# Mutations in a minibinder against a Cyanophyceae helix-turn-helix protein

The target was a helix-turn-helix protein from Cyanophyceae.

Target sequence: MKFVQVKRVVEKIKDFPELGERIRQARERDGRPLTIICKECGVSRSYWYQLENENLLAPATEGIIRKIENFLGVDLGVNFND

Starting binder sequence: SERRRIDDKLGQLFFKLVLNMTEEEFKKASKEVREVVNLVLKEFGLKSLEELKKKLFDEEFFEKVMEVIMPKDEKAMEKYVKILQ

Folding the sequences together gives this model.
């Protein structure tokens, strides 16, 4: 008997309380101009402030969070392990 | 530089204020807060705080707003920071 495997990708979305405030504090402690930080993280200042104020229109990607962590040298506590 | 620090602070405070303020709170806000928000509404032909909230999510529009509220004088910038806190 022959068969075809079909894959469906399911996204996992998890809430991280106070993540916006942790990002704000990390940015302020870093002290570089936000325009520089945003350029290196590949986001706009508008998106950055949406992130800090927890007003995003869609969930942030894990990739953006890792870029922020790597550039600012911080651990933001974002993991999907239980 | 001090100007960049004040600019970043101003951007943070303005975005936070506008996104979290209801129309009711806007009507009751201080004269100075109403003047700053109304300046932006008038400059860009916006008819309401809600319209401004939606447009601040647009990268290009946000940067234009910052150019409008970012005065050249550092004293004026610090005044705006105090007003928006």
């Amino acid at each position: 008997m022959k068969f075809v495997q079909v894959k469906r990708v399911v996204e996992k979305i998890k809430d991280f309380p106070e993540l916006g405030e942790r990002i704000r504090q990390a940015r302020e402690r870093d002290g570089r101009p936000l325009t520089i930080i945003c350029k290196e993280c590949g986001v706009s200042r508008s998106y950055w402030y949406q992130l800090e104020n927890e007003n995003l229109l869609a969930p942030a990607t894990e990739g953006i969070i890792r870029k922020i962590e790597n550039f600012l040298g911080v651990d933001l506590g974002v993991n999907f392990n239980d | 530089s001090e100007r960049r620090r004040i600019d970043d602070k101003l951007g943070q405070l303005f975005f936070k204020l506008v996104l979290n303020m209801t129309e009711e709170e806007f009507k009751k806000a201080s004269k100075e807060v109403r003047e700053v928000v109304n300046l932006v509404l008038k400059e860009f032909g916006l008819k309401s705080l809600e319209e401004l909230k939606k447009k601040l999510f647009d990268e290009e529009f946000f940067e234009k707003v910052m150019e409008v509220i970012m005065p050249k004088d550092e004293k004026a910038m610090e005044k705006y920071v105090k007003i928006l806190q």

All structures and binding outcomes described here were computational predictions, and none was measured experimentally.

## Aspartate in place of Phe62

Aspartate in place of Phe62, in binder helix 5, was predicted to impair binding. The phenylalanine ring had rested against target Arg45, Ser46 and Tyr49, and without it the binder could not be placed reliably. A short carboxylate was probably a poor substitute for that broad nonpolar surface, even with an arginine nearby. The starting binder remained the parent sequence.

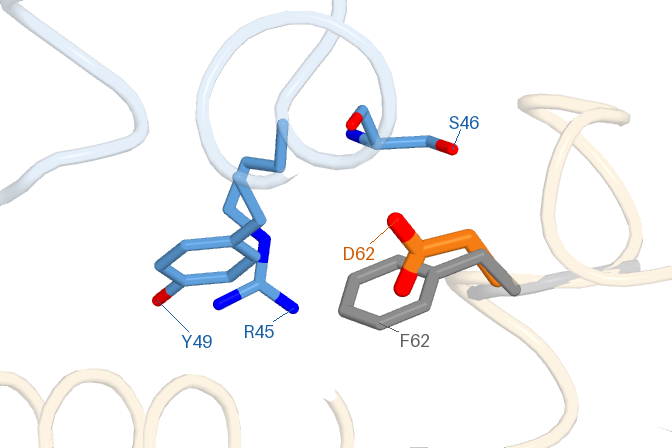
Aspartate (orange) in place of Phe62 (gray), overlaid on the parent pose, with target Arg45, Ser46 and Tyr49 in blue. Here and below, any dashes link polar atoms that lie close in one sampled model; the discussion ignores those that don't recur across predictions.

## Arginine in place of Leu19

The design with arginine in place of Leu19 was expected to bind more weakly than the parent sequence. This helix 1 leucine had lain against target Asn55, whereas the arginine design had no dependable docking geometry. A long, charged side chain may have been hard to accommodate at this packing contact, and leucine was retained.

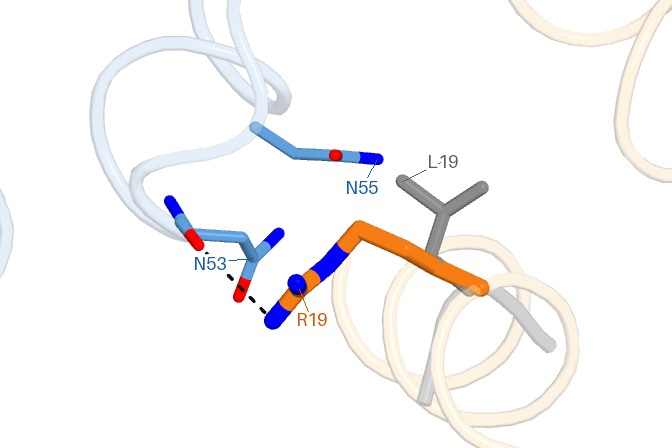
Arginine in place of Leu19, with target Asn53 and Asn55.

## Methionine in place of Lys9

Methionine in place of Lys9 left the binder with lower predicted affinity and was not kept. From helix 1, the lysine had formed a salt bridge with target Glu28. Methionine offered similar reach but no charge, so loss of the ion pair was a plausible cause, although the new complex was too uncertain to inspect.

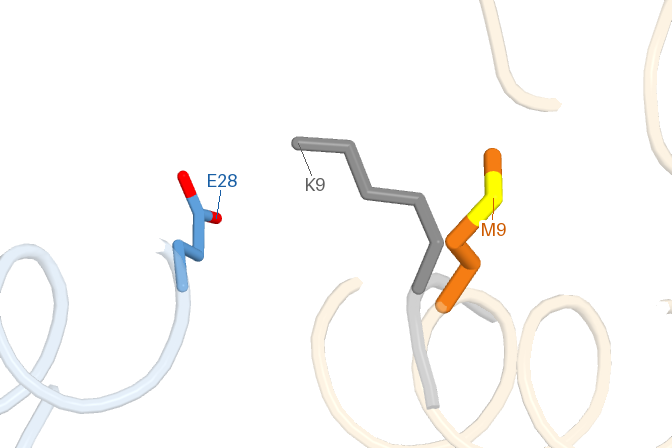
Methionine in place of Lys9, with target Glu28.

## Tyrosine in place of Phe57

Tyrosine in place of Phe57, in binder helix 4, improved predicted binding. Phenylalanine had packed against target Gln50, Asn55 and Leu57. Tyrosine preserved the packing with Gln50 and Leu57 and formed a hydrogen bond to the backbone of Asn55. Its hydroxyl probably secured the ring to this target loop while sacrificing little aromatic surface. This design became the parent sequence.

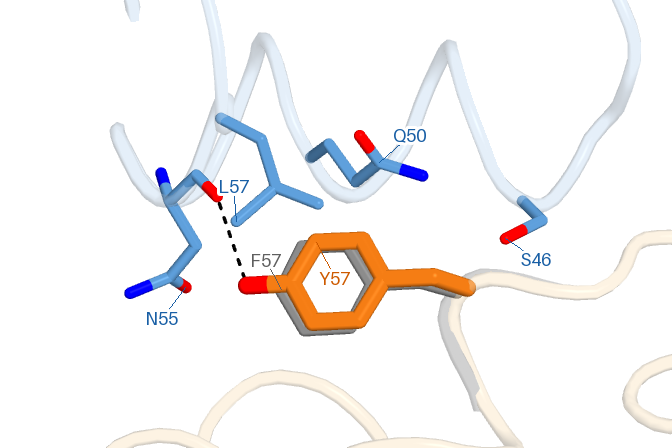
Tyrosine in place of Phe57, with target Ser46, Gln50, Asn55 and Leu57.

## Histidine in place of Leu56

The design carrying histidine in place of Leu56 was predicted to bind far more weakly than the parent sequence and was discarded. This helix 4 residue had used its backbone to hydrogen-bond to target Ser46; after the mutation, the binder's position was uncertain. Because histidine has the same backbone groups, that contact alone did not explain the result. The leucine side chain may have helped to hold the helix in position.

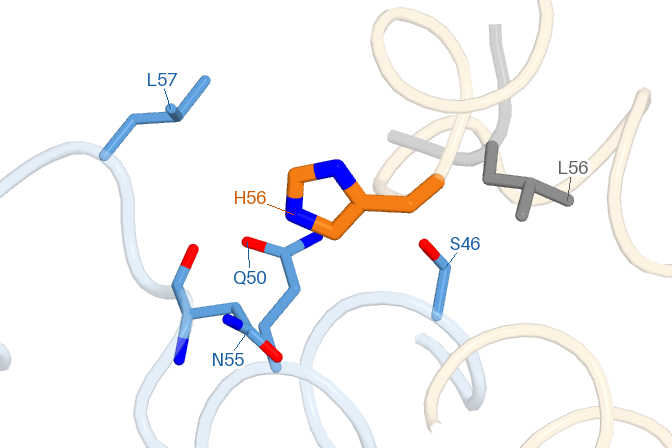
Histidine in place of Leu56, overlaid on the parent pose, with target Ser46, Gln50, Asn55 and Leu57.

## Asparagine in place of Glu59

Asparagine in place of Glu59 made for a stronger binder in the predictions. In the parent sequence, this helix 5 glutamate had touched and hydrogen-bonded to target Ser44. Asparagine lay against both Ser44 and Ser46 and formed hydrogen bonds to the target backbone at Arg45 and Ser46. The shorter, neutral side chain appeared better matched to the main chain where the target passed from loop into helix. The mutation was carried forward with Tyr57.

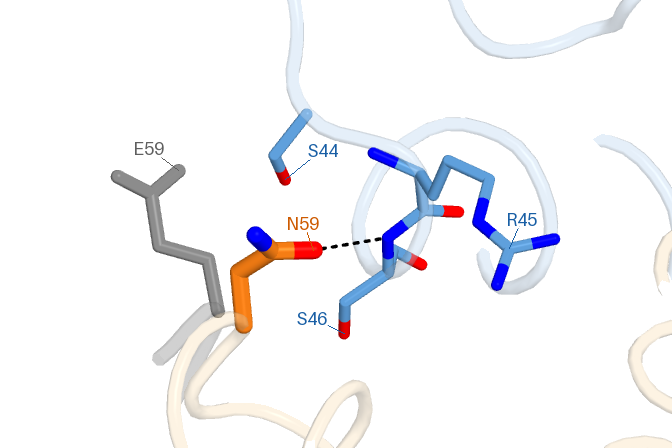
Asparagine in place of Glu59, with target Ser44, Arg45 and Ser46.

## Lysine in place of Asp7

Lysine in place of Asp7, in binder helix 1, severely impaired computed binding. Aspartate had formed a salt bridge with target Arg45, whereas lysine brought a positive charge close to that arginine. Binder Phe62 also lost its packing against Arg45. The charge reversal thus seemed to replace attraction with repulsion and to disturb a neighbouring contact as well. Asp7 was retained.

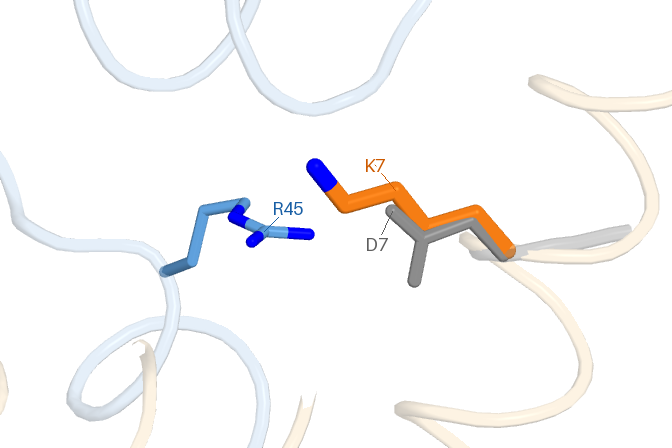
Lysine in place of Asp7, with target Arg45.

## Glycine in place of Phe15

With glycine in place of Phe15, the design was expected to bind much less tightly than the parent sequence and was dropped. The ring had extended from helix 1 across target Ser46, Tyr49 and Gln50, and no trustworthy complex emerged in its absence. Glycine removed that packing surface entirely, and its flexibility may also have destabilized the binder helix.

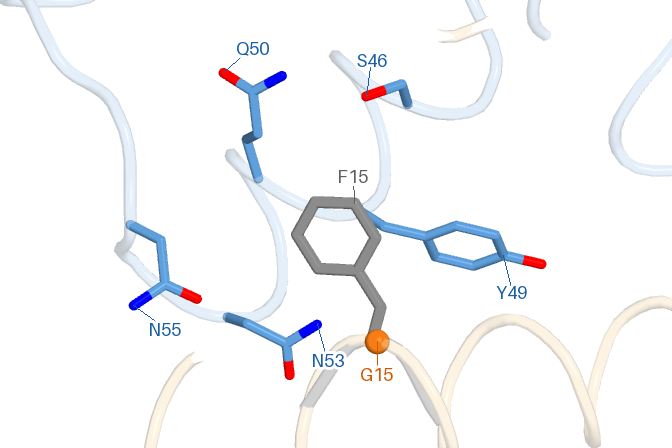
Glycine in place of Phe15, overlaid on the parent pose, with target Ser46, Tyr49, Gln50, Asn53 and Asn55.

## Threonine in place of Tyr57

Threonine in place of Tyr57 left a weaker binder, as modelled. Threonine still touched target Gln50, and its backbone hydrogen-bonded to Ser46 and Gln50, but the tyrosine's contacts with target Asn55 and Leu57 disappeared. Elsewhere, the backbone of binder Gln12 gained a hydrogen bond to target Tyr49, and binder Leu19 replaced Lys16 against target Asn53. These adjustments apparently did not compensate for losing the ring's reach to the loop, and Tyr57 stayed.

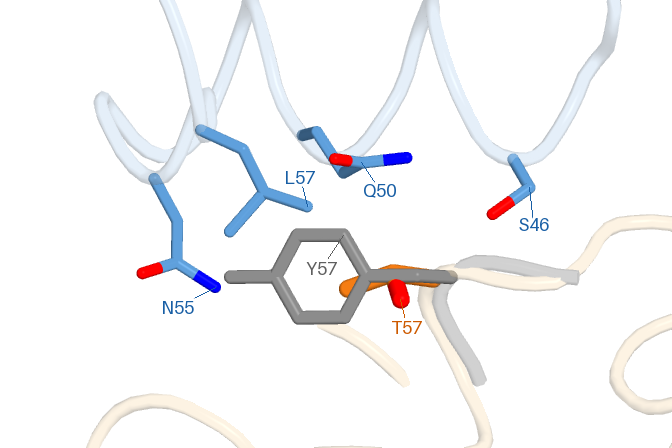
Threonine in place of Tyr57, with target Ser46, Gln50, Asn55 and Leu57.

## Valine in place of Asp8

Valine in place of Asp8 was predicted to weaken binding greatly and was not adopted. This helix 1 aspartate had packed against target Leu34, hydrogen-bonded to its backbone and paired with target Arg45, while its own backbone bonded to target Tyr49. The valine design could not be docked with confidence. A branched hydrocarbon could supply neither the side-chain hydrogen bond nor the salt bridge, which probably accounted for the decline.

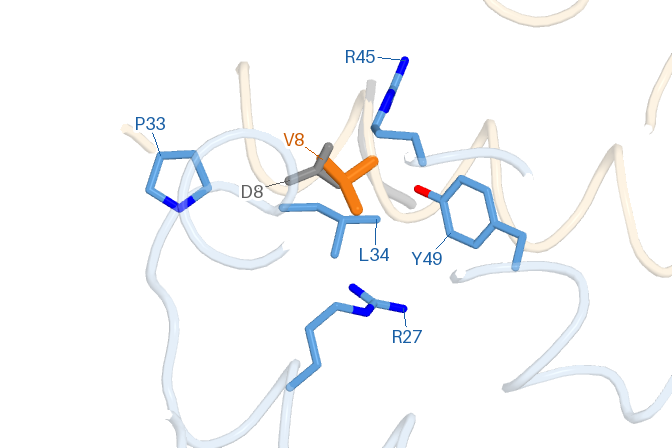
Valine in place of Asp8, overlaid on the parent pose, with target Arg27, Pro33, Leu34, Arg45 and Tyr49.

## Alanine in place of Asp8

The design with alanine in place of Asp8 was expected to show far weaker binding than the parent sequence. Its placement on the target was also unresolved. Since alanine is small and favors helices, the shared result pointed to the missing carboxylate, with its links to target Leu34 and Arg45, more than to valine's shape. Aspartate was again retained.

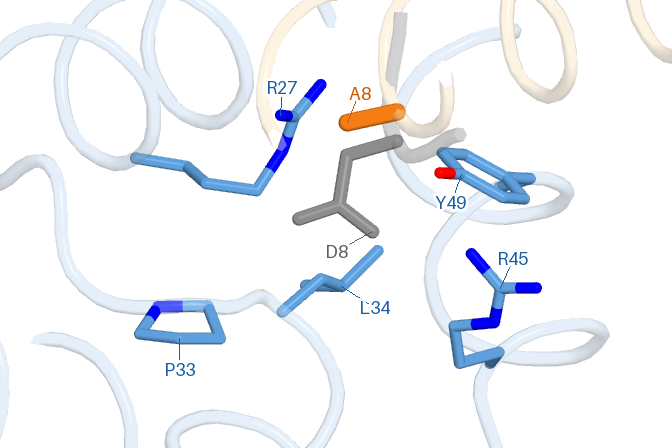
Alanine in place of Asp8, overlaid on the parent pose, with target Arg27, Pro33, Leu34, Arg45 and Tyr49.

## Serine in place of Tyr57

Serine in place of Tyr57 left the binder with much lower predicted affinity and was set aside. No reliable arrangement of the chains was obtained. Serine kept a hydroxyl but lacked the ring that had covered target Gln50, Asn55 and Leu57. Taken with the phenylalanine and threonine results, this suggested that the hydroxyl was useful when an aromatic ring carried it out to the Asn55 backbone.

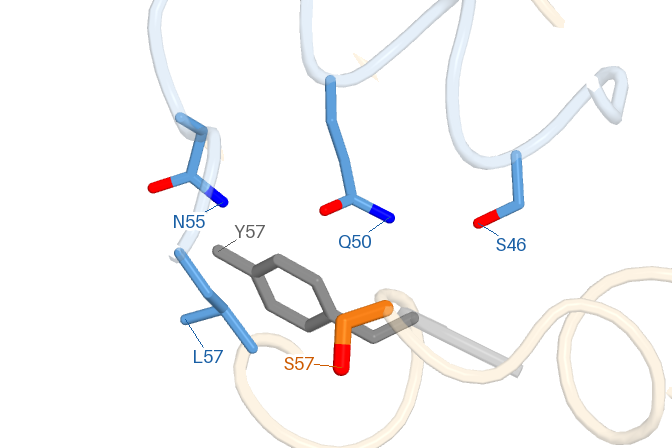
Serine in place of Tyr57, with target Ser46, Gln50, Asn55 and Leu57.

## Histidine in place of Asn20

Histidine in place of Asn20, in binder helix 1, sharply reduced predicted binding. Asparagine had only grazed target Asn55, whereas histidine hydrogen-bonded to that residue and to the backbone of target Asn53. These contacts did not explain the outcome, and showed that additional modelled hydrogen bonds need not mean a better design. The parent sequence was unchanged.

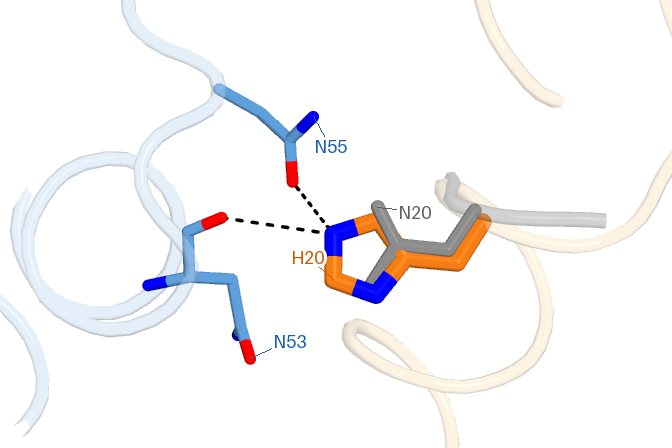
Histidine in place of Asn20, with target Asn53 and Asn55.

## Methionine in place of Leu19

The design with methionine in place of Leu19 was expected to bind more strongly than the parent sequence. Like leucine, methionine rested on target Asn55, and the differences arose nearby. Binder Phe15 exchanged its contact with target Ser46 for one with Asn53, binder Asn20 gained a hydrogen bond to Asn53, and binder Lys16 ceased to pack there. A flexible, unbranched chain without arginine's charge may have let helix 1 settle more favorably. Met19 joined Tyr57 and Asn59 in the parent sequence.

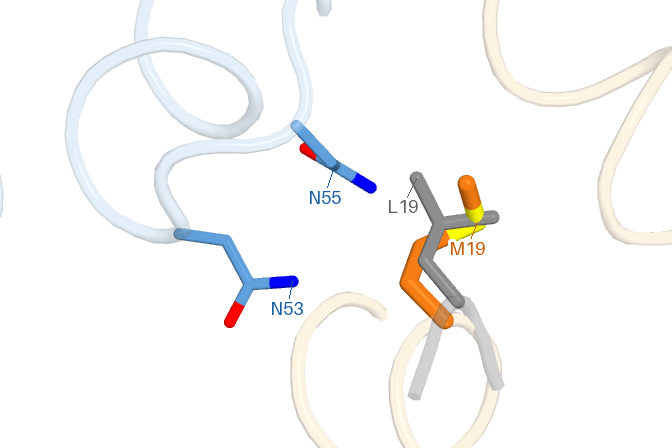
Methionine in place of Leu19, with target Asn53 and Asn55.

## Tyrosine in place of Phe62

Tyrosine in place of Phe62 caused a large fall in computed binding strength and was rejected. Phenylalanine had fitted against target Arg45, Ser46 and Tyr49, but the tyrosine design had no well-defined binding mode. The site may have lacked either room or a partner for the hydroxyl. Together with the aspartate result, this suggested a preference for a wholly nonpolar side chain.

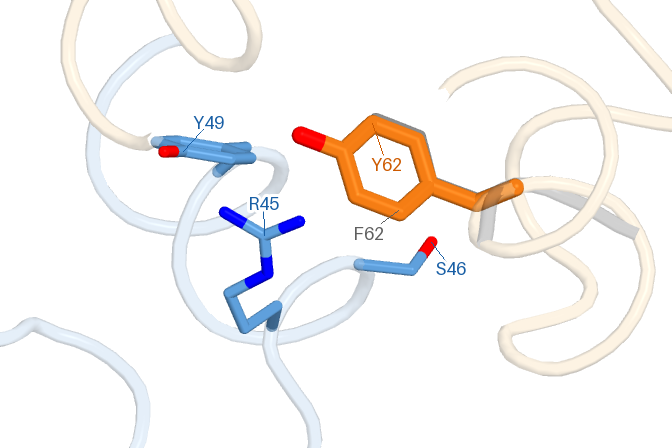
Tyrosine in place of Phe62, overlaid on the parent pose, with target Arg45, Ser46 and Tyr49.

## Alanine in place of Asn59

With alanine in place of Asn59, binding was predicted to be far weaker than for the parent sequence. Asparagine had contacted target Ser44 and Ser46 and bonded to the main chain of Arg45 and Ser46; the alanine contacts could not be assigned reliably. A methyl group cannot form those hydrogen bonds, so the earlier gain probably depended on the amide and not merely on removing glutamate's charge. Asn59 was kept.

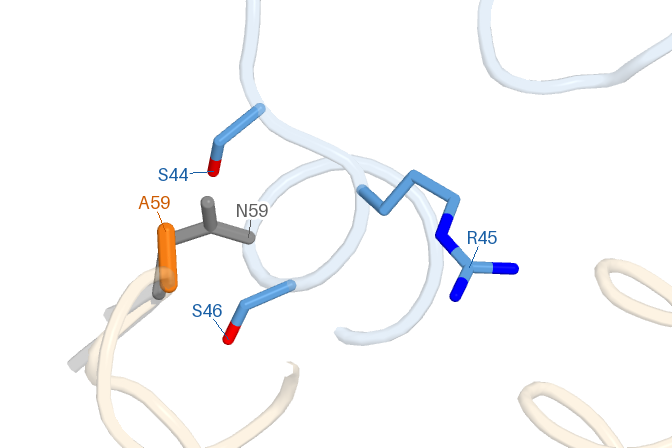
Alanine in place of Asn59, overlaid on the parent pose, with target Ser44, Arg45 and Ser46.

## Isoleucine in place of Met19

Isoleucine in place of Met19 gave a weaker binder in the predictions and was not carried forward. Packing against target Asn55 persisted, but binder Phe15 and Asn20 lost their contacts with target Asn53, and binder Lys16 returned to it. This reversed most of the rearrangement seen with methionine, suggesting that branched side chains suited this position less well.

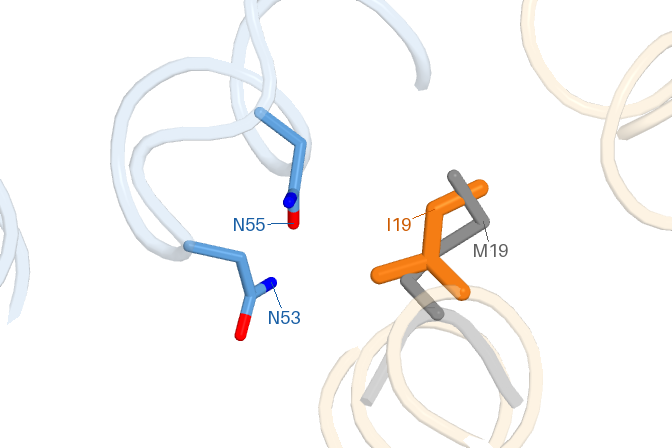
Isoleucine in place of Met19, with target Asn53 and Asn55.

## Final sequence and preferences of the target

The best design combined methionine in place of Leu19, tyrosine in place of Phe57 and asparagine in place of Glu59. It was predicted to bind far better than the starting binder, and its interface was modelled with confidence.

Final binder sequence: SERRRIDDKLGQLFFKLVMNMTEEEFKKASKEVREVVNLVLKEFGLKSLEELKKKLYDNEFFEKVMEVIMPKDEKAMEKYVKILQ

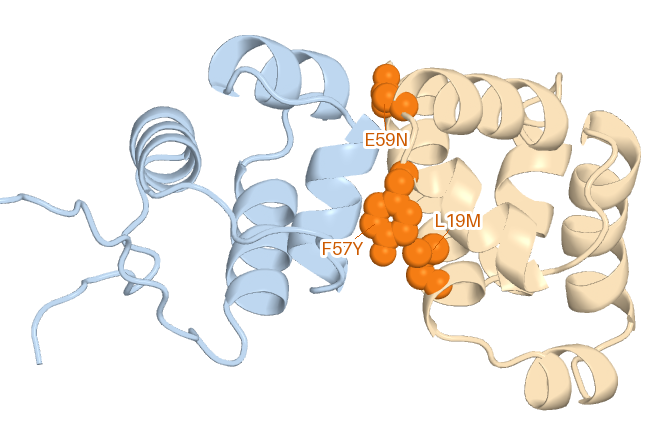
The final complex, with the target in pale blue, the binder in pale orange and side chains differing from the start as orange spheres.

The predictions favored acidic binder residues around target Arg45: Asp7, and Asp8, which also bonded to the target backbone at Leu34. Binder Glu63 paired with the same arginine but was not varied. They also favored phenylalanine at binder positions 15 and 62, against the target helix bearing Tyr49, and side chains able to hydrogen-bond to the target backbone at positions 57 (tyrosine) and 59 (asparagine). At position 19, flexible, uncharged methionine was preferred to leucine, isoleucine or arginine.

The changes to avoid in the binder, according to the predictions, were a positive charge at position 7, loss of the carboxylate at 8, small side chains at 15, 57 or 59, polar groups at 62, and histidine at 20 or 56. Lysine was also favored over methionine at position 9, although its salt bridge with target Glu28 was absent from the final interface.